Substitutions in a nanobody designed against the toxin RelE

The target was the toxin RelE from Alphaproteobacteria, with this sequence: MQIVSKKTLVAFWTRHPQAKGPLTAWYLAVDKVEWKTSADIKNQFGANVDFVSDNRAIFDIAGNKYRVIVHVSYTYKRVLIKFVGTHAEYAR

The starting nanobody, numbered sequentially rather than by an antibody scheme, was: QLQLVESGGGLVQAGGSLRLSCTASGSYDVIGWFRQGPGKEREFVAVIFADGGSTYYVDSVKGRFTISRDNAKNTLYLQMNSLKSEDTAVYYCAATGSGTTYSSYWGKGTRVTVSS

A model of the two together, with the target as the first chain:
């Protein structure tokens, strides 16, 4: 998948250096694959992904420490990062 | 442009040890290991950062696997100890390039088989 707004990851782990490893692992996993449907995402991430309206997916990273929210375009094979934060920041 | 070449895969008995190597042809920001077991999706194993040698591991390998590098050889290592049958996989070296583009690079993989 082509990942858009990668600067959002960089900005977040600049403030939270401990997140760089887990988020880089997530980035590499997503960059390598092409998703045809949400089922492909669920197969890859299991319980660590939830789906919401408007083709959005919510990823739990590093044992629920961080959240990444994306919009997925299956037609264009593109992932737009909408939010990166701690679990507490997301709950707000 | 960044080329990654893995080596050191093979057959090993459960409880045994194996060291994987990955030689990089250039600079990177983060480099590490992924693996794909039979009938499974590719999963994260470990990464090491170029800037300070900080490391991050998946929980299932903590205390058993050690990621390290030799800067003079531009070579990444994965020392795998106390190997289990569930560690059987093709192991891939992967890296993010330096800069803001975050290009990803992957090796061809090296096969590790852990016999019980």

None of these nanobodies was made or assayed, so all structures and effects on binding are predictions.

The first candidate combined Asp29Ala, Phe49Tyr and Ser104Thr, and it ranked worse than the starting design. Originally, the nanobody's Asp29 formed a salt bridge with RelE Lys20, its Phe49 lay against RelE Lys20 and Gly21, and its Ser104 hydrogen-bonded to RelE Asp31. The candidate could not be placed reliably on the target, and no substitution could be blamed alone. The starting design remained the parent sequence, the best so far and the basis for the next candidate.

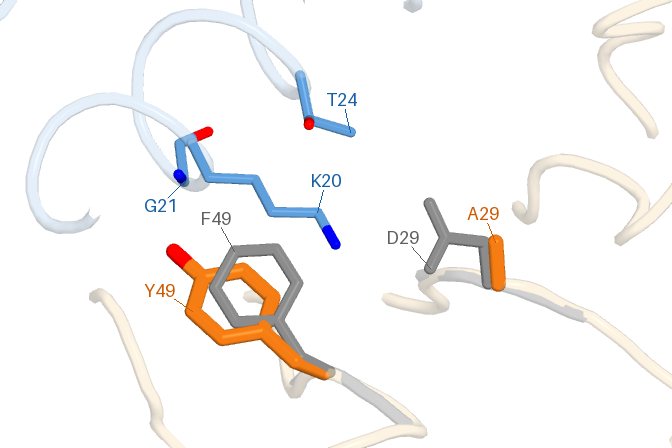
Phe49Tyr and Asp29Ala are overlaid on the parent's pose near RelE Lys20, Gly21 and Thr24, with old side chains gray, new ones orange and target residues blue. Only one of the repeated predictions is pictured each time, with dashes for its possible hydrogen bonds; the text follows the consensus of the predictions, so the two can differ.

Asp29Ala and Ser104Thr, this time with Tyr102His, also gave a poorer predicted binder. The parent's Tyr102 rested against RelE Lys6, Val10 and Trp13 and made a backbone hydrogen bond with RelE Tyr27. Histidine, smaller and more polar, may have covered that patch less well, but no dependable complex emerged, and the two repeated substitutions could equally have been responsible.

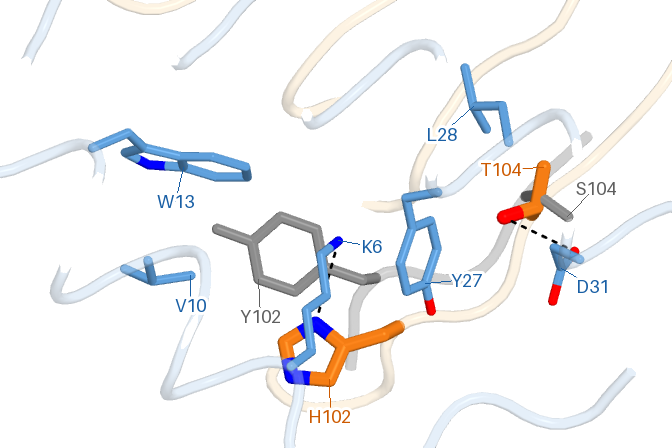
Tyr102His and Ser104Thr are shown with RelE Lys6, Val10, Trp13, Tyr27, Leu28 and Asp31.

Thr96Leu together with Ser98Leu was predicted to strengthen binding. Like the threonine before it, Leu96 packed against RelE Tyr27 and Leu28, where a larger nonpolar side chain plausibly fitted better. Position 98 had no lasting contact before or after. Elsewhere, the nanobody's Phe49 gained contact with RelE Thr24, its Phe34 left RelE Ala25, and its Asp29 lost the salt bridge to RelE Lys20. Both leucines entered the parent sequence, their separate contributions unknown.

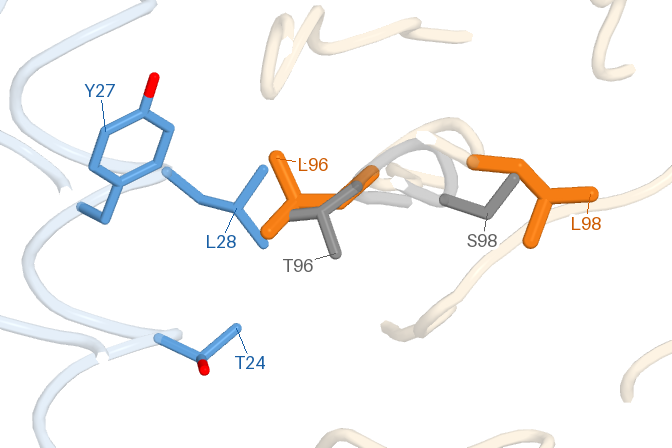
Thr96Leu and Ser98Leu are shown with RelE Thr24, Tyr27 and Leu28.

A candidate carrying Val47Tyr and Phe49Ser ranked worse than this new parent. Val47 had only grazed RelE Gly21, whereas Tyr47 packed against both Gly21 and Pro22. Ser49, however, gave up the phenylalanine's contacts with RelE Lys20, Gly21 and Thr24. The salt bridge to Lys20 switched from the nanobody's Asp51 to its Asp29, its Leu96 reached RelE Thr24, and its Tyr56 lost RelE Gly21. The added packing apparently did not repay the losses.

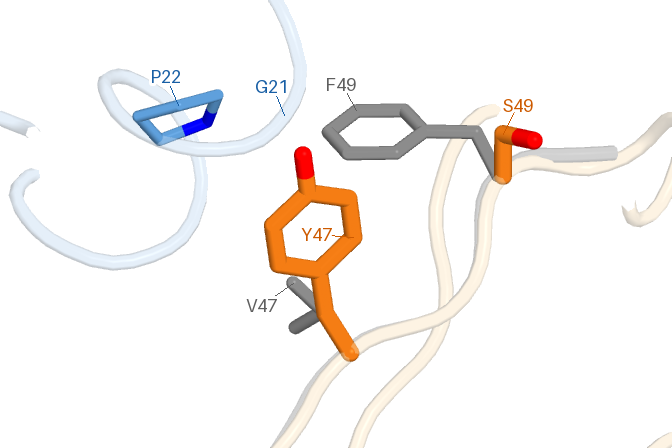
Phe49Ser and Val47Tyr appear with RelE Gly21 and Pro22, the parent overlaid on the candidate's pose.

On its own, Tyr56Val was expected to hurt binding severely. The tyrosine had lain over RelE Gly21 and Pro22, and with valine there was no convincing binding arrangement. Glycine leaves the backbone of a helix exposed, and proline offers a ring for aromatic packing, so a short, branched side chain probably could not cover the same surface.

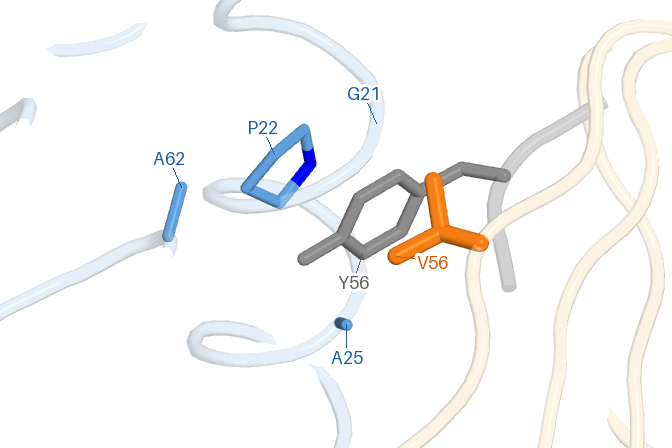
Tyr56Val is shown with RelE Gly21, Pro22, Ala25 and Ala62.

Pairing Val47His with Thr101Met produced a far poorer predicted binder. In the parent, Val47 brushed RelE Gly21 and Thr101 made a backbone hydrogen bond with RelE Lys6. Such a bond need not depend on the side chain, and the candidate's placement was uncertain, so the contacts did not explain the size of the drop.

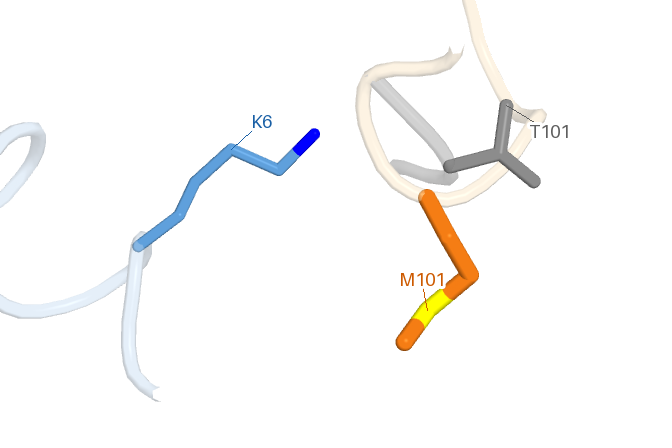
Thr101Met is shown with RelE Lys6.

The single substitution Ser104Phe ranked far worse. Serine had hydrogen-bonded to RelE Asp31, and with phenylalanine no trustworthy complex was obtained. A bulky ring without a hydroxyl was probably a poor neighbor for that carboxylate, and it may also have crowded the interface.

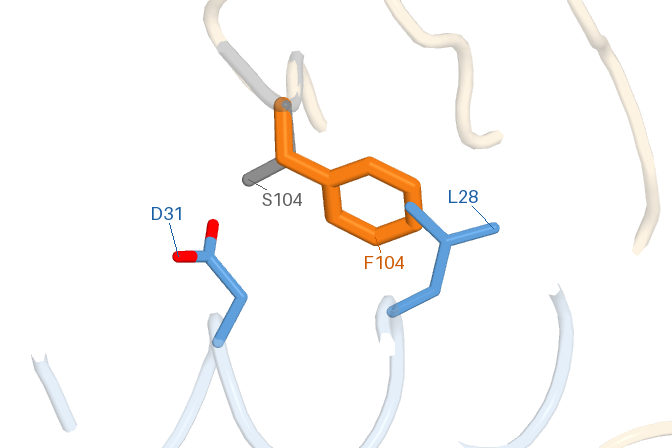
Ser104Phe is overlaid on the parent's pose beside RelE Leu28 and Asp31.

Phe49Asn, Asp51Trp and Leu96Phe together were predicted to weaken binding greatly. They removed the ring lying on RelE Lys20, Gly21 and Thr24, eliminated the charge paired with Lys20, and enlarged the side chain facing RelE Tyr27 and Leu28. Any of these could have accounted for the lack of a well-defined pose.

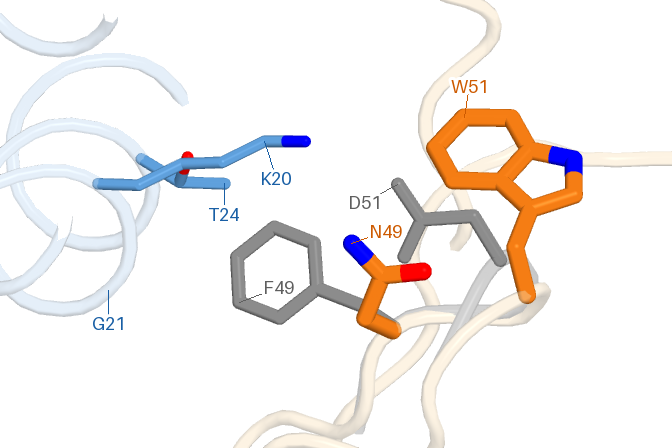
Phe49Asn and Asp51Trp are overlaid on the parent's pose near RelE Lys20, Gly21 and Thr24.

With Asp51Glu and Leu96Glu, the next candidate ranked far worse. Its contacts could not be assigned. Glutamate at 51 kept the charge that had paired with RelE Lys20, though on a longer arm. At 96 it put a charge where leucine had met RelE Tyr27 and Leu28, which seemed the likelier problem because burying an unpaired carboxylate is costly.

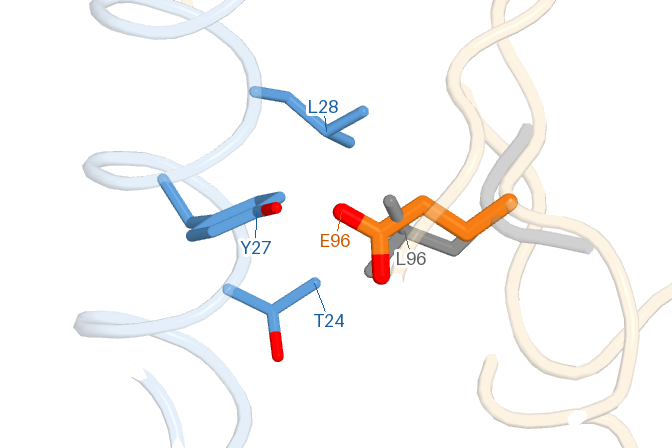
Leu96Glu is overlaid on the parent's pose near RelE Thr24, Tyr27 and Leu28.

The combination of Phe49Tyr, Tyr56Leu and Ala95Leu made a much poorer predicted binder. It altered both nanobody rings around RelE Gly21 and added bulk where alanine had only skimmed RelE Leu28. No reliable placement was found. Losing the ring at 56 was a plausible contributor, given Tyr56Val, but it was not isolated here.

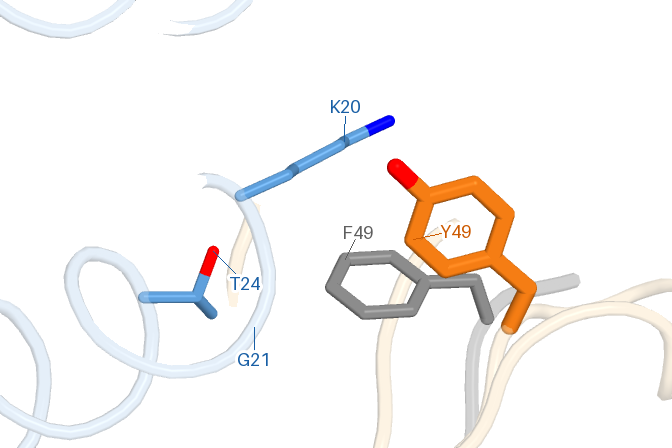
Phe49Tyr is overlaid on the parent's pose near RelE Lys20, Gly21 and Thr24.

Gly99Ser alone left the ranking essentially unchanged. Neither residue at 99 engaged the target consistently, and the only gain was some packing of the nanobody's Ser104 against RelE Asp31. The parent sequence was kept as it was.

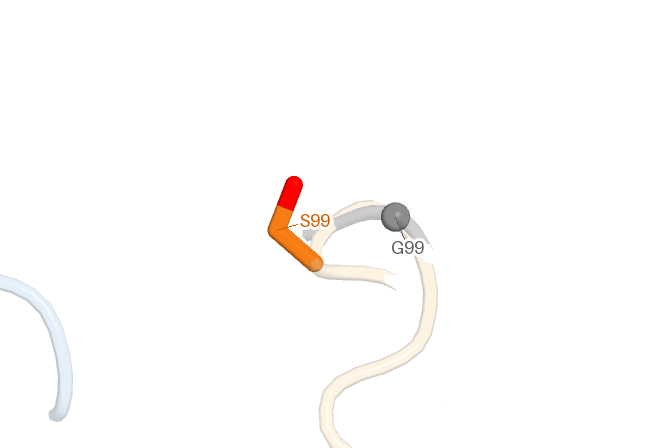
Gly99Ser is shown, with no RelE residue near enough to draw.

When Gly99Ser came with Thr100Pro and Tyr102Trp, the candidate ranked better. In the parent, Tyr102 packed against RelE Lys6, Val10 and Tyr27. Trp102 kept that packing and extended it to RelE Trp13, although the backbone hydrogen bond to Tyr27 disappeared. Position 99 still made no regular contact, Pro100 newly brushed RelE Lys6, and Ser104 again packed against RelE Asp31. The broader indole ring may have covered the patch more fully, and proline may have stiffened the loop. All three substitutions were carried forward.

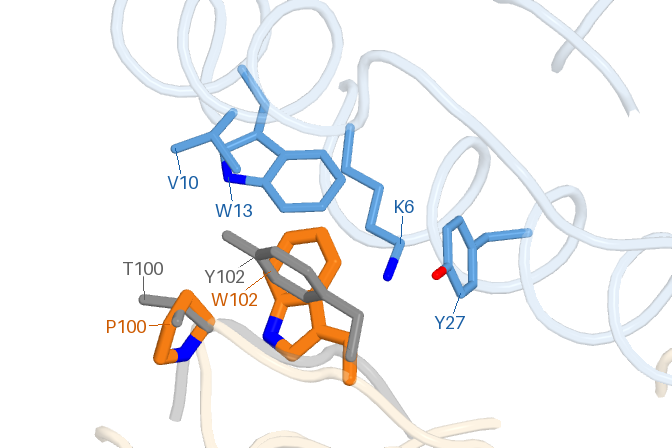
Tyr102Trp and Thr100Pro are shown with RelE Lys6, Val10, Trp13 and Tyr27.

Tyr56Asn, Leu96Phe and Thr101Lys were jointly expected to hurt binding badly. The parent's residues had contacted RelE at Gly21 and Pro22, at Tyr27 and Leu28, and at Lys6, respectively. The candidate had no credible pose. This was consistent with a need for the ring at 56, though the added bulk or charge could also have mattered.

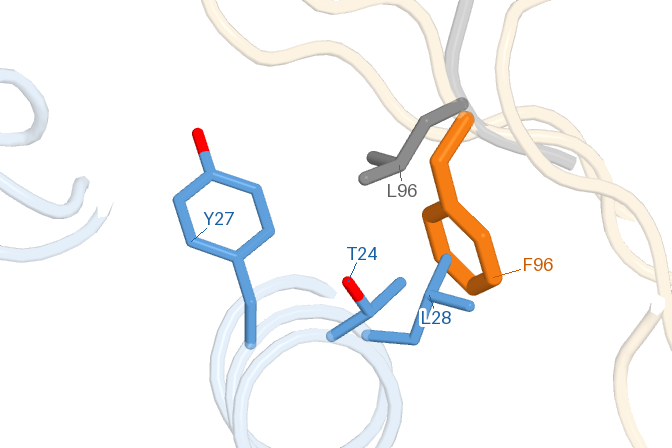
Leu96Phe is overlaid on the parent's pose near RelE Thr24, Tyr27 and Leu28.

Introduced by itself, Gly97Asp yielded a better predicted binder. Neither residue held a contact with the target, but the surrounding loop changed its contacts. Leu96 gained RelE Thr24 and Trp102 gained RelE Leu9, while Thr101 lost its backbone hydrogen bond to RelE Lys6 and Ser104 lost its packing against RelE Asp31. Replacing a flexible glycine may have favored a loop shape that seated the nonpolar side chains better. Asp97 joined the parent sequence.

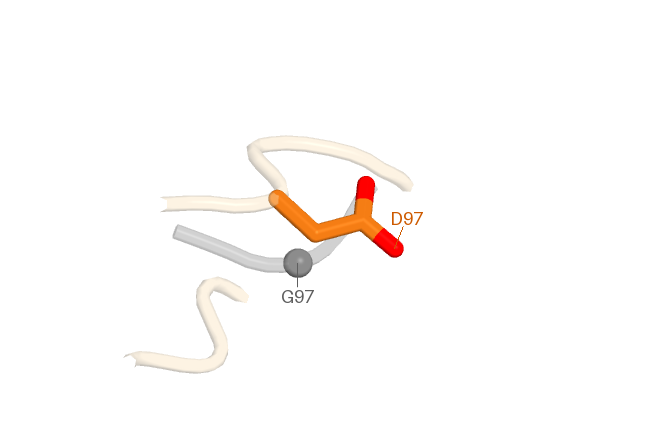
Gly97Asp is shown, with no RelE residue near enough to draw.

Phe49Tyr, now tried alone, was predicted to weaken binding sharply. Phenylalanine had packed against RelE Lys20, Gly21 and Thr24, whereas tyrosine retained only Gly21. The nanobody's Glu41 also lost contact with RelE Asn43. Since the two rings differ by just a hydroxyl, the site probably lacked either room or a polar partner for that group.

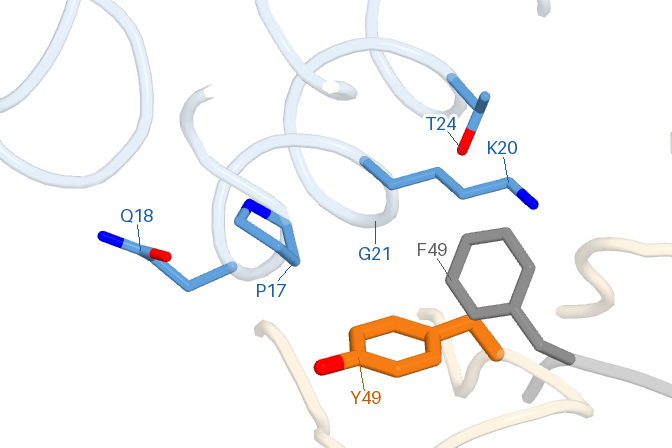
Phe49Tyr is shown with RelE Pro17, Gln18, Lys20, Gly21 and Thr24.

Ala95Ile plus Trp102Glu ranked far worse than the parent. Tryptophan had spanned RelE Lys6, Leu9, Val10, Trp13 and Tyr27, a largely nonpolar surface that glutamate was unlikely to suit despite the lysine. Isoleucine also added bulk where alanine had lightly touched RelE Leu28. The complex was too uncertain to show new contacts.

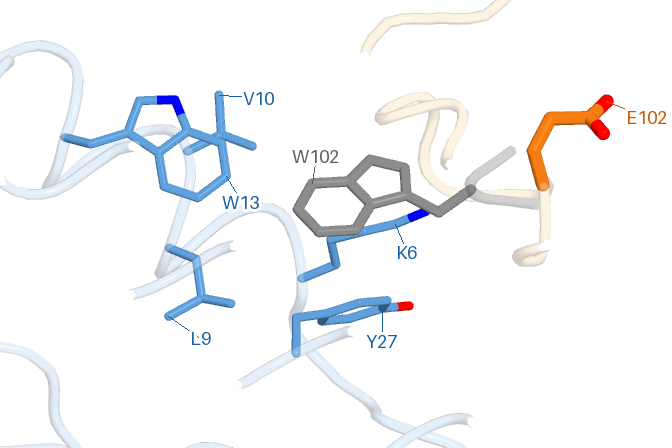
Trp102Glu is shown with RelE Lys6, Leu9, Val10, Trp13 and Tyr27.

A candidate bearing Val30Tyr, Val47Tyr and Trp102Phe was a far poorer predicted binder. The valines had made only glancing contact with RelE Thr24 and Gly21, respectively, but light contact does not guarantee room for a large ring. Phenylalanine also offered less surface than tryptophan to the patch around RelE Val10. No clear pose emerged, and the causes remained entangled.

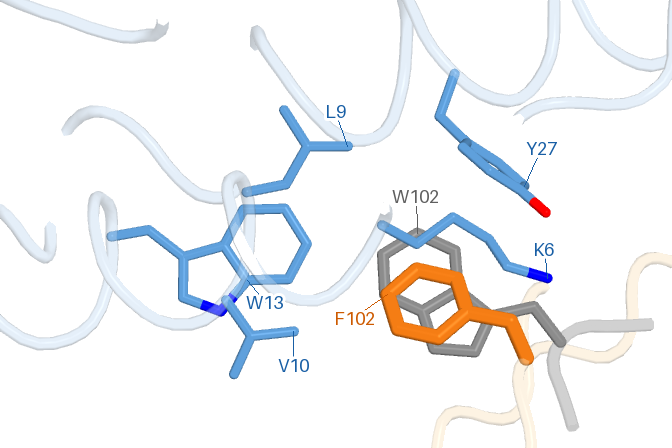
Trp102Phe is shown with RelE Lys6, Leu9, Val10, Trp13 and Tyr27.

Together, Tyr56Asn and Ser104Asn were expected to hurt binding greatly. The first removed the ring from RelE Gly21 and Pro22, and the second replaced the hydroxyl bonded to RelE Asp31 with a larger amide. Asparagine can also donate a hydrogen bond, but the candidate could not be positioned well enough to tell whether it did.

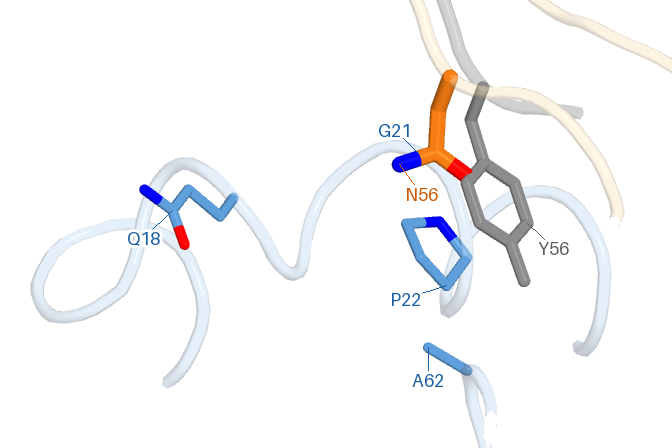
Tyr56Asn is shown with RelE Gln18, Gly21, Pro22 and Ala62.

The best design overall carried Thr96Leu, Gly97Asp, Ser98Leu, Gly99Ser, Thr100Pro and Tyr102Trp. It ranked far better than the starting nanobody, and its interface was predicted with moderate confidence.

Its sequence was: QLQLVESGGGLVQAGGSLRLSCTASGSYDVIGWFRQGPGKEREFVAVIFADGGSTYYVDSVKGRFTISRDNAKNTLYLQMNSLKSEDTAVYYCAALDLSPTWSSYWGKGTRVTVSS

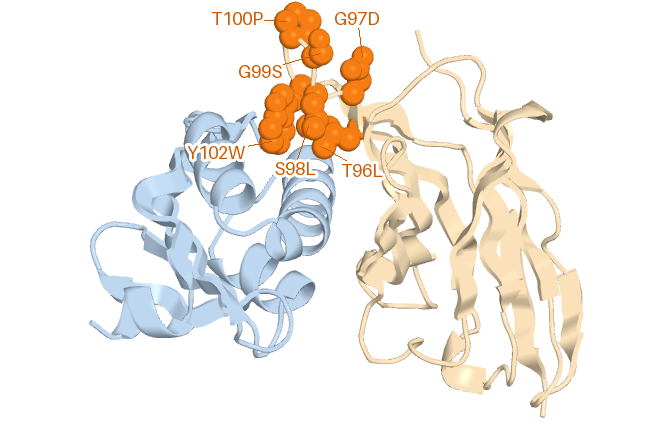
The whole final complex shows RelE in pale blue and the nanobody in pale orange, with side chains that differ from the start as orange spheres.

The predictions favored a binder that covered RelE's helices with aromatic and nonpolar side chains. On the nanobody, that meant phenylalanine at 49 against RelE Lys20, Gly21 and Thr24, and tyrosine at 56 over RelE Gly21 and Pro22, supported by a small hydrogen-bonding serine at 104 beside RelE Asp31. Leucine at 96 against RelE Thr24, Tyr27 and Leu28, and tryptophan at 102 across RelE Lys6, Leu9, Val10, Trp13 and Tyr27, were also favored, though each arrived with other substitutions. Aspartate at 97 appeared to help indirectly.

The nanobody's Phe34, Phe44 and Trp106 completed the packing along RelE Ala25, Leu28, Ala29 and Lys32, and its Glu41 met RelE Asn43 and Gln44. None of these was varied, nor was its Arg42, which sat near the like charge of RelE Lys32. Salt bridges to RelE Lys20 were absent from the best design and so appeared dispensable.

The predictions argued most clearly against adding a hydroxyl at 49, trading the ring at 56 for a short side chain, or putting a bulky ring at 104. Less directly, they disfavored glutamate at 96 or 102 and larger residues at 47 or 95. What they favored was refining the loop from 96 to 102 while leaving Phe49, Tyr56 and Ser104 in place.